Biochemist: Our target is the peptide methionine sulfoxide reductase MsrA from Membranihabitans. The site mixes aromatic rings and prolines with charged groups, so how does a helical minibinder cover the greasy surfaces while satisfying the polar ones?

The target is: MDLKAAPDEAIFTIAGGCFWCVEEVYERTKGVHRAISGYAGGHTKNPTYESSNTGQTGHAETVQVYYNPDSISFHTLLEVFFLAAHDPTQVDRQGPDVGTQYRSIAFYRSPEEKDAIENYMAELNASGKFEKPIATEIKKLDTFYPAEDYHQNYYPQNPGNPYIQKVSRPKVEKFERKFPELVK

The starting binder is: MSIYEKAKEEIMELLENDGDLEKAMEVAEKALKEDPGPENVRPMFFLVGIIEKFYKENIEEYTDEKKEMYKEFLEYSTDVLMEILEKAEQ

Computed backbone of the complex, before any changes:
Amino acid sequence: MDLKAAPDEAIFTIAGGCFWCVEEVYERTKGVHRAISGYAGGHTKNPTYESSNTGQTGHAETVQVYYNPDSISFHTLLEVFFLAAHDPTQVDRQGPDVGTQYRSIAFYRSPEEKDAIENYMAELNASGKFEKPIATEIKKLDTFYPAEDYHQNYYPQNPGNPYIQKVSRPKVEKFERKFPELVK
Amino acid sequence: MSIYEKAKEEIMELLENDGDLEKAMEVAEKALKEDPGPENVRPMFFLVGIIEKFYKENIEEYTDEKKEMYKEFLEYSTDVLMEILEKAEQ
């Protein structure tokens, strides 16, 4: 698995609950080359699916998105994250999934990215779009740990899985309704 | 270890060493009967998926009886996990 961005790629890294769901949203987004599911935001090295599920590593389920910045902007990827990919008002959970591993995080790699996240969150908070305050953490990306191979592309590889059918599919469909112009 | 972690270790050993789908399903069902809790629902769905992958990879070798046993396992596990998941969304 190659975590290095190609010369024509930029990186967008976010946690918004189950990475099976979030990965597929971004895989369907025009301008996205690939998305990798993993773990970030915690304090332990080399987390696994099992260790992250203890709630003791501080890591959240995270998706790292590789995109063409000439085709889609960092701001548009933020719009997809906040408006379609998850509920950013939930604390230490995402929908039915309970635990700190499912919390909302927007990661930055530069001061420009930090400013973009802060400015958009301030806009959203002022807009009244959400009934509760946005709970998304803003964190500098330290290390992104890719998840085990069997978690990658889980959504399209497991169409018969009831979690995919009942939980993940509605999220992907919401993205497609809200951003039809972005759908591949 | 959580109910999920214990079940996963046993299931992986059964499938990798013995190819024993029936016992793997029994282990998963036992874990579900012990009530894995809402924090383990998604991990348990993933574990069911491991069993499903093994089933699909070997389906041509199974009798109709074994295929029906798998179908019953999937229905039971889905019902239990969906109930826990629905309560957790409240």
């Amino acid at each position: 698995m190659d975590l290095k961005a190609a010369p024509d790629e930029a990186i967008f890294t976010i946690a918004g609950g189950c990475f099976w769901c979030v990965e597929e949203v971004y895989e369907r987004t025009k301008g996205v080359h690939r998305a990798i599911s993993g773990y970030a935001g915690g304090h332990t090295k080399n987390p696994t699916y099992e260790s992250s599920n203890t709630g003791q590593t501080g890591h959240a389920e995270t998706v790292q998105v590789y995109y063409n910045p000439d085709s889609i902007s960092f701001h548009t990827l933020l719009e997809v994250f906040f408006l379609a990919a998850h509920d950013p008002t939930q604390v230490d959970r995402q929908g039915p999934d309970v635990g700190t591993q499912y919390r909302s995080i927007a990661f930055y790699r530069s001061p420009e990215e930090k400013d973009a996240i802060e400015n958009y969150m301030a806009e959203l908070n002022a807009s009244g779009k959400f009934e509760k305050p946005i709970a998304t953490e803003i964190k500098k990306l330290d290390t992104f740990y890719p998840a085990e191979d069997y978690h990658q592309n889980y959504y399209p590889q497991n169409p018969g899985n009831p979690y995919i059918q009942k939980v993940s599919r509605p999220k992907v469909e919401k993205f497609e309704r809200k951003f039809p112009e972005l759908v591949k | 270890m959580s109910i999920y972690e214990k079940a996963k270790e046993e299931i992986m050993e059964l499938l990798e060493n013995d190819g024993d789908l029936e016992k793997a399903m029994e282990v998963a069902e036992k874990a579900l009967k012990e009530d894995p809790g809402p924090e383990n629902v998604r991990p348990m769905f993933f574990l069911v998926g491991i069993i499903e992958k093994f089933y699909k990879e070997n389906i041509e070798e199974y009798t109709d009886e074994k295929k029906e046993m798998y179908k019953e396992f999937l229905e039971y596990s889905t019902d239990v996990l969906m109930e826990i998941l629905e309560k957790a969304e409240q």

Structural biologist: Every structure and outcome here is a computed view of the interface, with no laboratory measurement behind it. Each step is compared with the template, the best design so far.

Biochemist: Binder F45, in helix 3, lies against target P162 and Y163, and its backbone hydrogen-bonds to target N161. How does F to Q at position 45 affect binding?

Structural biologist: Very negatively, most likely. No reliable bound arrangement emerges. A flexible amide probably cannot replace a flat ring against proline and tyrosine.

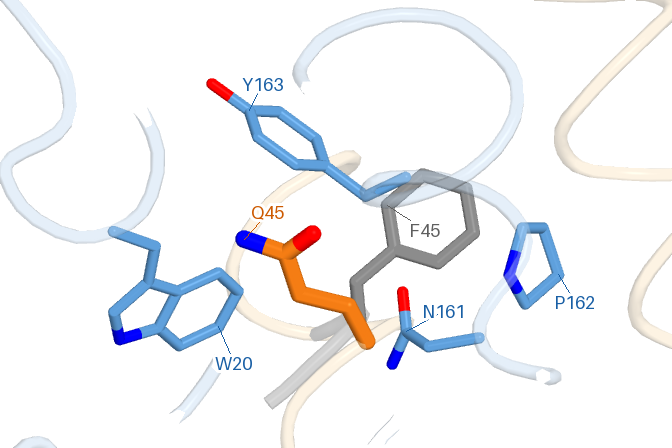
F to Q at position 45 near target P162 and Y163, with the old side chain gray, the new one orange and target residues blue. The close-ups each come from a single predicted structure, whose polar contacts are dashed; the description keeps to bonds found in a majority of the models.

Biochemist: Next door, binder F46 nestles among target W20, Y49, Y150, H151 and Y154. How does F to Y at position 46 rate for affinity?

Structural biologist: Negative, by prediction, and the binder's placement becomes uncertain. This aromatic pocket may lack room or a partner for the hydroxyl.

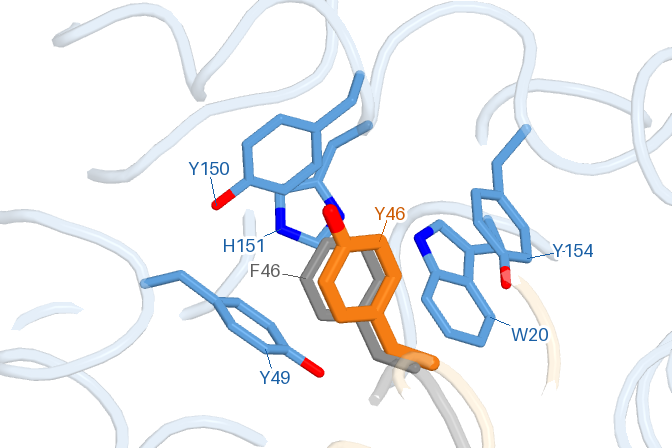
F to Y at position 46, with target W20, Y49 and Y150.

Biochemist: Binder E89, in helix 4, touches target P96. Does E to T at position 89 weaken the hold?

Structural biologist: No, the predicted hold is about the same. Threonine still touches P96, though binder E5 loses contact with target E50. The charge at 89 seems dispensable.

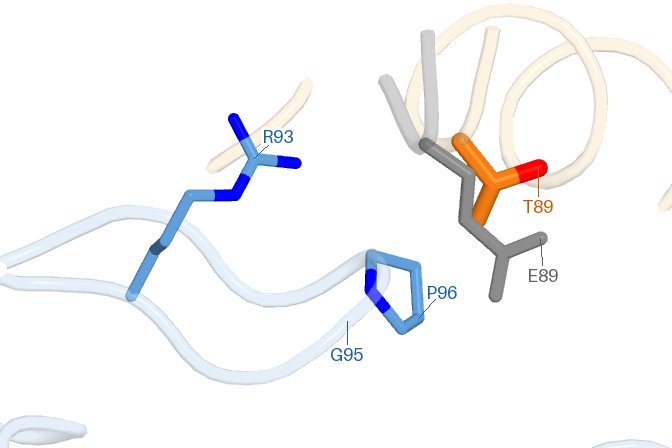
E to T at position 89, with target R93 and P96.

Biochemist: Does F to W at position 45, enlarging the ring against target P162 and Y163, make the association less stable?

Structural biologist: Yes, it is predicted to be less stable, with no dependable docking. The fused rings may be the wrong size or shape.

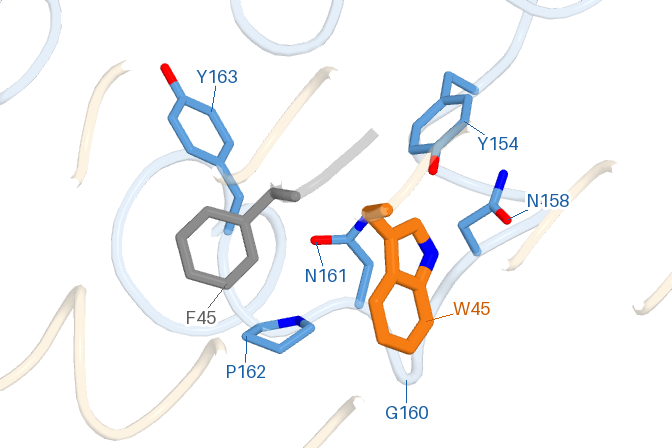
F to W at position 45, with target N161, P162 and Y163.

Biochemist: Binder Y4, in helix 1, rests on target Y49 and E50 and hydrogen-bonds to E50. Would skipping Y to S at position 4 mean missing a better binder?

Structural biologist: No, predicted binding declines. Serine makes no lasting contact, and binder K8 stops packing against E50. Serine keeps a hydroxyl but probably lacks the reach.

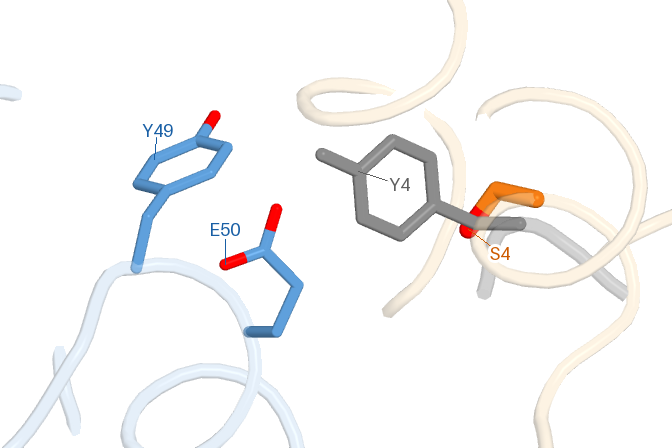
Y to S at position 4, with target Y49 and E50.

Biochemist: With only F to K at position 46, in the target's aromatic pocket, would binding stay the same?

Structural biologist: No, it is expected to fall sharply, and the model cannot place the binder with confidence. Burying a charge while losing the ring is probably costly.

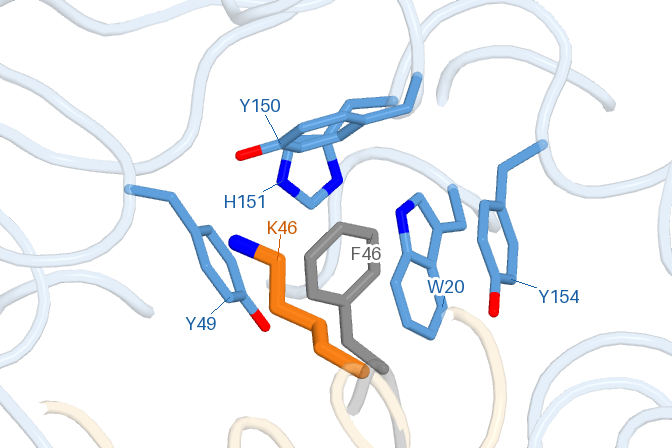
F to K at position 46, laid onto the earlier design's pose, with target W20, Y49 and Y150.

Biochemist: What is the impact of E to I at position 89, where glutamate meets target P96?

Structural biologist: Negligible, most likely. Isoleucine keeps that contact, while binder R42 stops packing on target Y102 and F45 loses its backbone bond to N161. Extra hydrophobicity seems to buy nothing here.

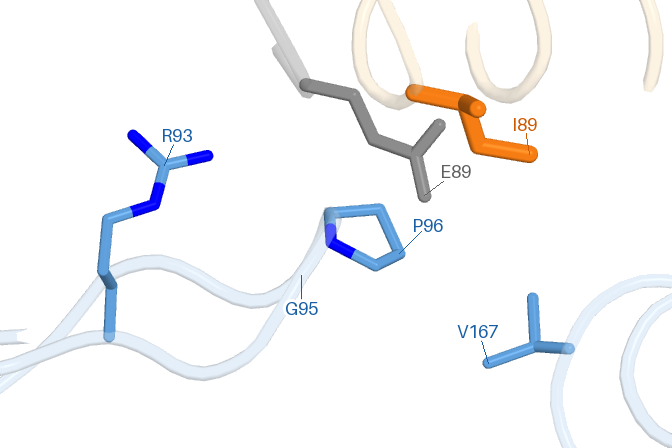
E to I at position 89, with target P96 and V167.

Biochemist: How does F to L at position 45, against target P162 and Y163, rate for affinity?

Structural biologist: Strongly negative, most likely, with no trustworthy complex. Leucine is greasy but not flat, which suggests hydrophobicity alone is insufficient.

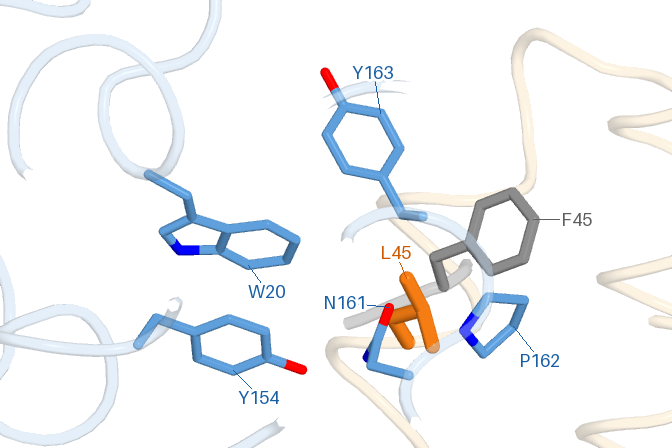
F to L at position 45, with target W20, P162 and Y163.

Biochemist: Does F to V at position 45 loosen the hold on that same proline and tyrosine?

Structural biologist: Yes, the predicted hold is reduced and the binding geometry is unsettled. Valine probably covers too little surface, though size doesn't explain why it fares better than leucine.

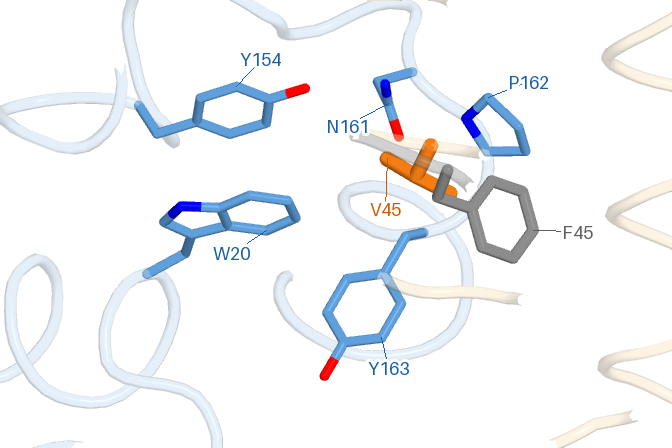
F to V at position 45, with target Y154, P162 and Y163.

Biochemist: Binder E5, in helix 1, touches target E50. Does E to Q at position 5 destabilize the association?

Structural biologist: No, computed stability is about the same. Glutamine keeps the contact, and binder R42 loses its hydrogen bond to target Y102. Any repulsion between the two glutamates appears minor.

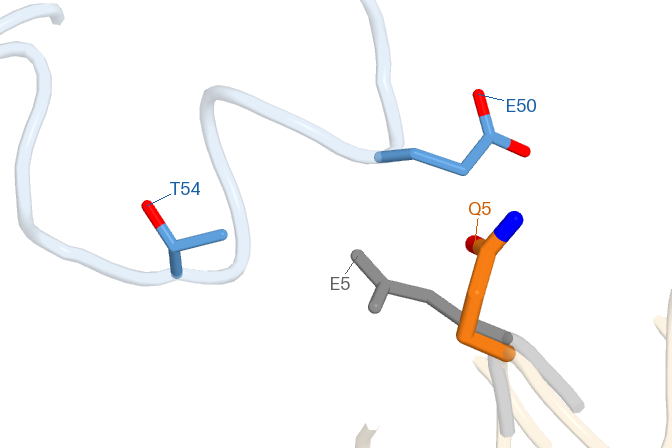
E to Q at position 5, with target E50 and T54.

Biochemist: Would we miss a better binder by omitting F to T at position 45, beside target P162 and Y163?

Structural biologist: No, binding is expected to decline, and no clear docking appears. Like valine, threonine is short and branched, probably a poor substitute for the ring.

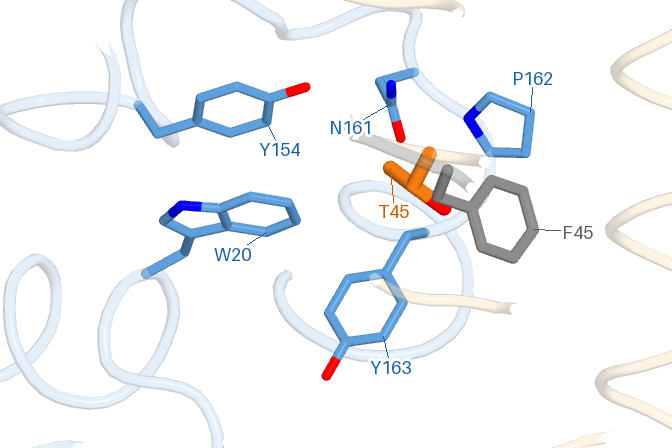
F to T at position 45, with target N161, P162 and Y163.

Biochemist: Binder G49, in helix 3, only grazes target Y154 and N161. With G to Y at position 49, would binding be unchanged?

Structural biologist: No, it is predicted to decrease, leaving the binder's position in doubt. The helix may sit too close to the target for a bulky ring.

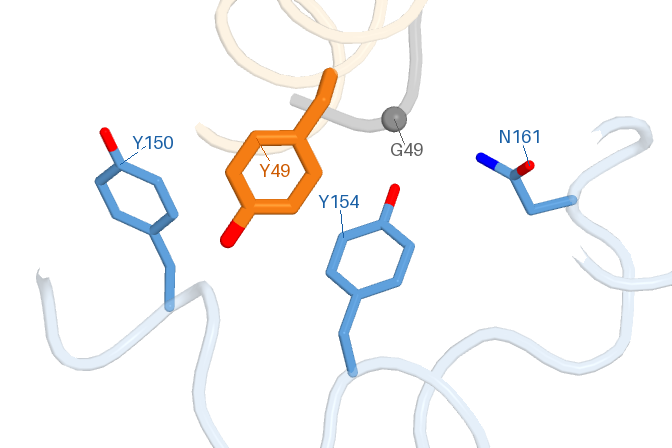
G to Y at position 49, with target Y150, Y154 and N161.

Biochemist: Binder V41, also in helix 3, has no persistent target contact. What does V to A at position 41 do to binding?

Structural biologist: The effect is positive, most likely, and this becomes the template. Alanine makes no steady contact either, and binder K8 stops packing on target E50, so contacts don't explain the gain. Alanine may simply suit the helix better.

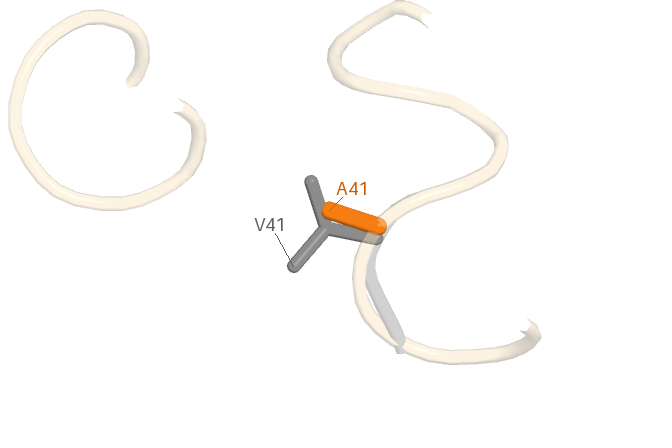
V to A at position 41, with no target residue close enough to draw.

Biochemist: On that template, F45 still meets target N161, P162 and Y163. How does F to Y at position 45 rate?

Structural biologist: Strongly positive for predicted affinity, so it is carried forward. Tyrosine keeps the packing and the backbone bond. Binder A41 now reaches target P96, while R42 gains packing on F19 and a backbone hydrogen bond with D97. R42 loses its bond to Y102, and binder T78 and L85 leave target P162 and Y163, respectively. Preserving the six-membered ring while slightly reseating the binder may be the reason; the hydroxyl shows no hydrogen bond to the target.

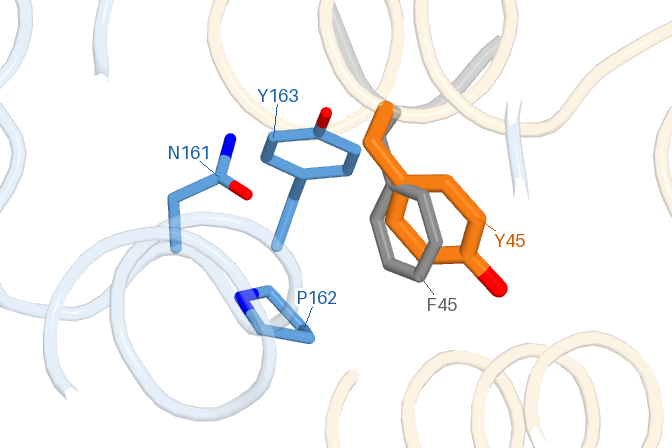
F to Y at position 45, with target N161, P162 and Y163.

Biochemist: Binder L74, in helix 4, leans on target P162. Does L to V at position 74 reduce the hold?

Structural biologist: Yes, the predicted hold is greatly reduced. Valine only brushes P162. Binder T78 regains that proline, but the A41 contact with P96 and the R42 backbone bond with D97 disappear. Leucine's reach probably helps seat the whole binder.

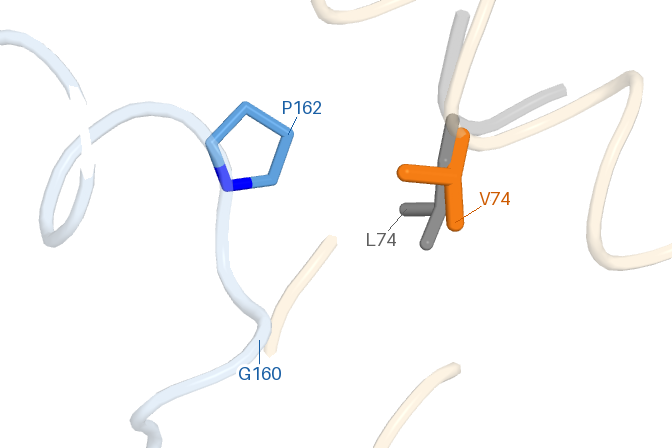
L to V at position 74, with target G160 and P162.

Biochemist: Binder E72, in the same helix, makes no regular target contact. Does E to S at position 72 make the association less stable?

Structural biologist: No, it is predicted to be more stable, and the mutation joins the template. Serine has no steady contact either, but binder E39, in a loop, now touches target V98. The effect seems indirect, and its cause is unclear.

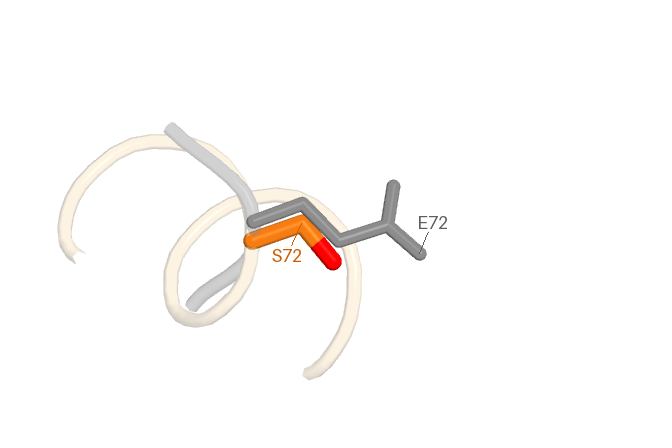
E to S at position 72, with no target residue close enough to draw.

Biochemist: F46 still occupies the target's aromatic pocket. Would passing over F to Q at position 46 cost us a better binder?

Structural biologist: No, computed binding declines. Glutamine retains target W20, Y49 and Y150 but loses H151 and Y154, and binder Y4 loses its hydrogen bond to E50. The amide probably underfills the pocket.

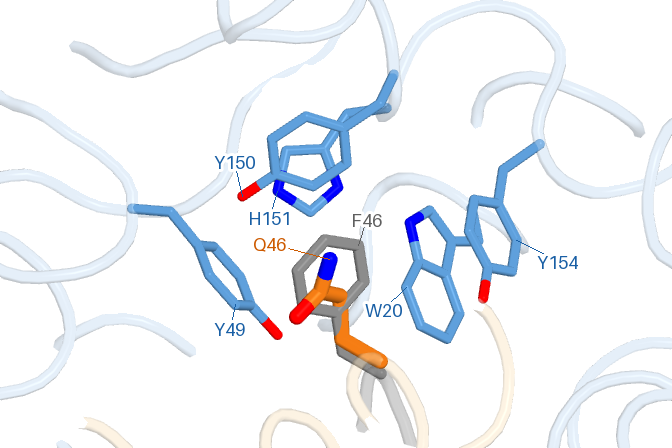
F to Q at position 46, with target W20, H151 and Y154.

Biochemist: With F to W at position 46, among those same target rings, would binding remain the same?

Structural biologist: No, it is expected to decrease. Tryptophan keeps W20, Y49, Y150 and H151 but loses Y154. The pocket seems to select for phenylalanine's shape as well as its aromaticity.

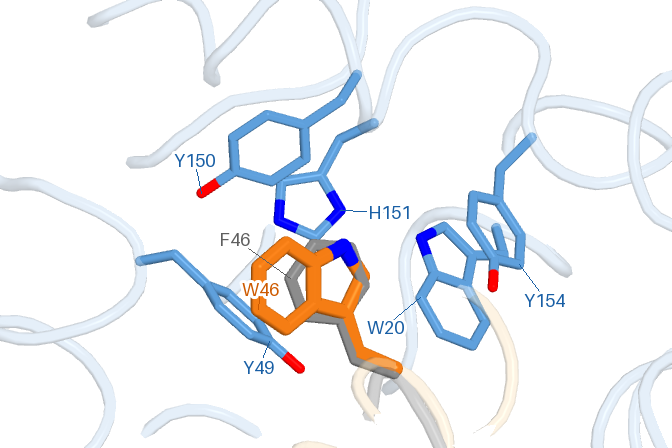
F to W at position 46, with target W20, H151 and Y154.

Biochemist: Which design is best overall?

Structural biologist: The one with V to A at position 41, F to Y at position 45 and E to S at position 72. Its interface is confidently modelled, and its predicted binding is far better than at the start.

Its sequence is: MSIYEKAKEEIMELLENDGDLEKAMEVAEKALKEDPGPENARPMYFLVGIIEKFYKENIEEYTDEKKEMYKSFLEYSTDVLMEILEKAEQ

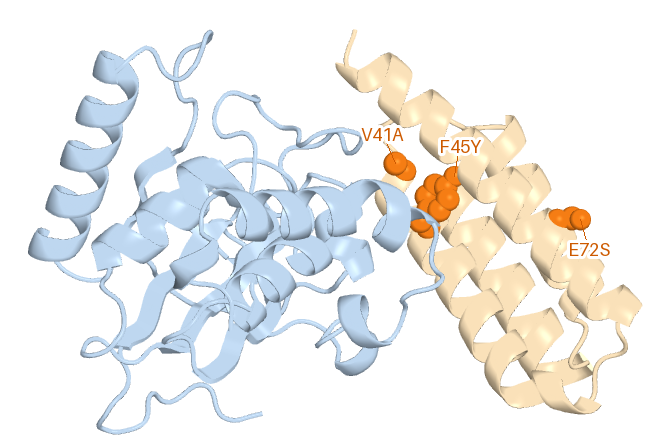
The final complex, with the target pale blue, the binder pale orange and side chains that differ from the start as orange spheres.

Biochemist: So what does this target want from a binder?

Structural biologist: The predictions favor two neighboring rings on binder helix 3: tyrosine at 45 against target P162 and Y163, and phenylalanine at 46 in the aromatic pocket. They also favor long side chains at binder Y4, reaching target Y49 and E50, and L74, reaching P162.

Binder R42 packs near target C18, F19 and W20 and forms a salt bridge with E61, while binder K8 pairs with target E50. Both look important, though neither is mutated here. Alanine at 41 and serine at 72 help for unclear reasons, and positions 5 and 89 tolerate the changes tried.

The predictions argue against nonaromatic residues or tryptophan at 45, every replacement tried at 46, a bulky ring at 49, and shortening the side chains at 4 or 74.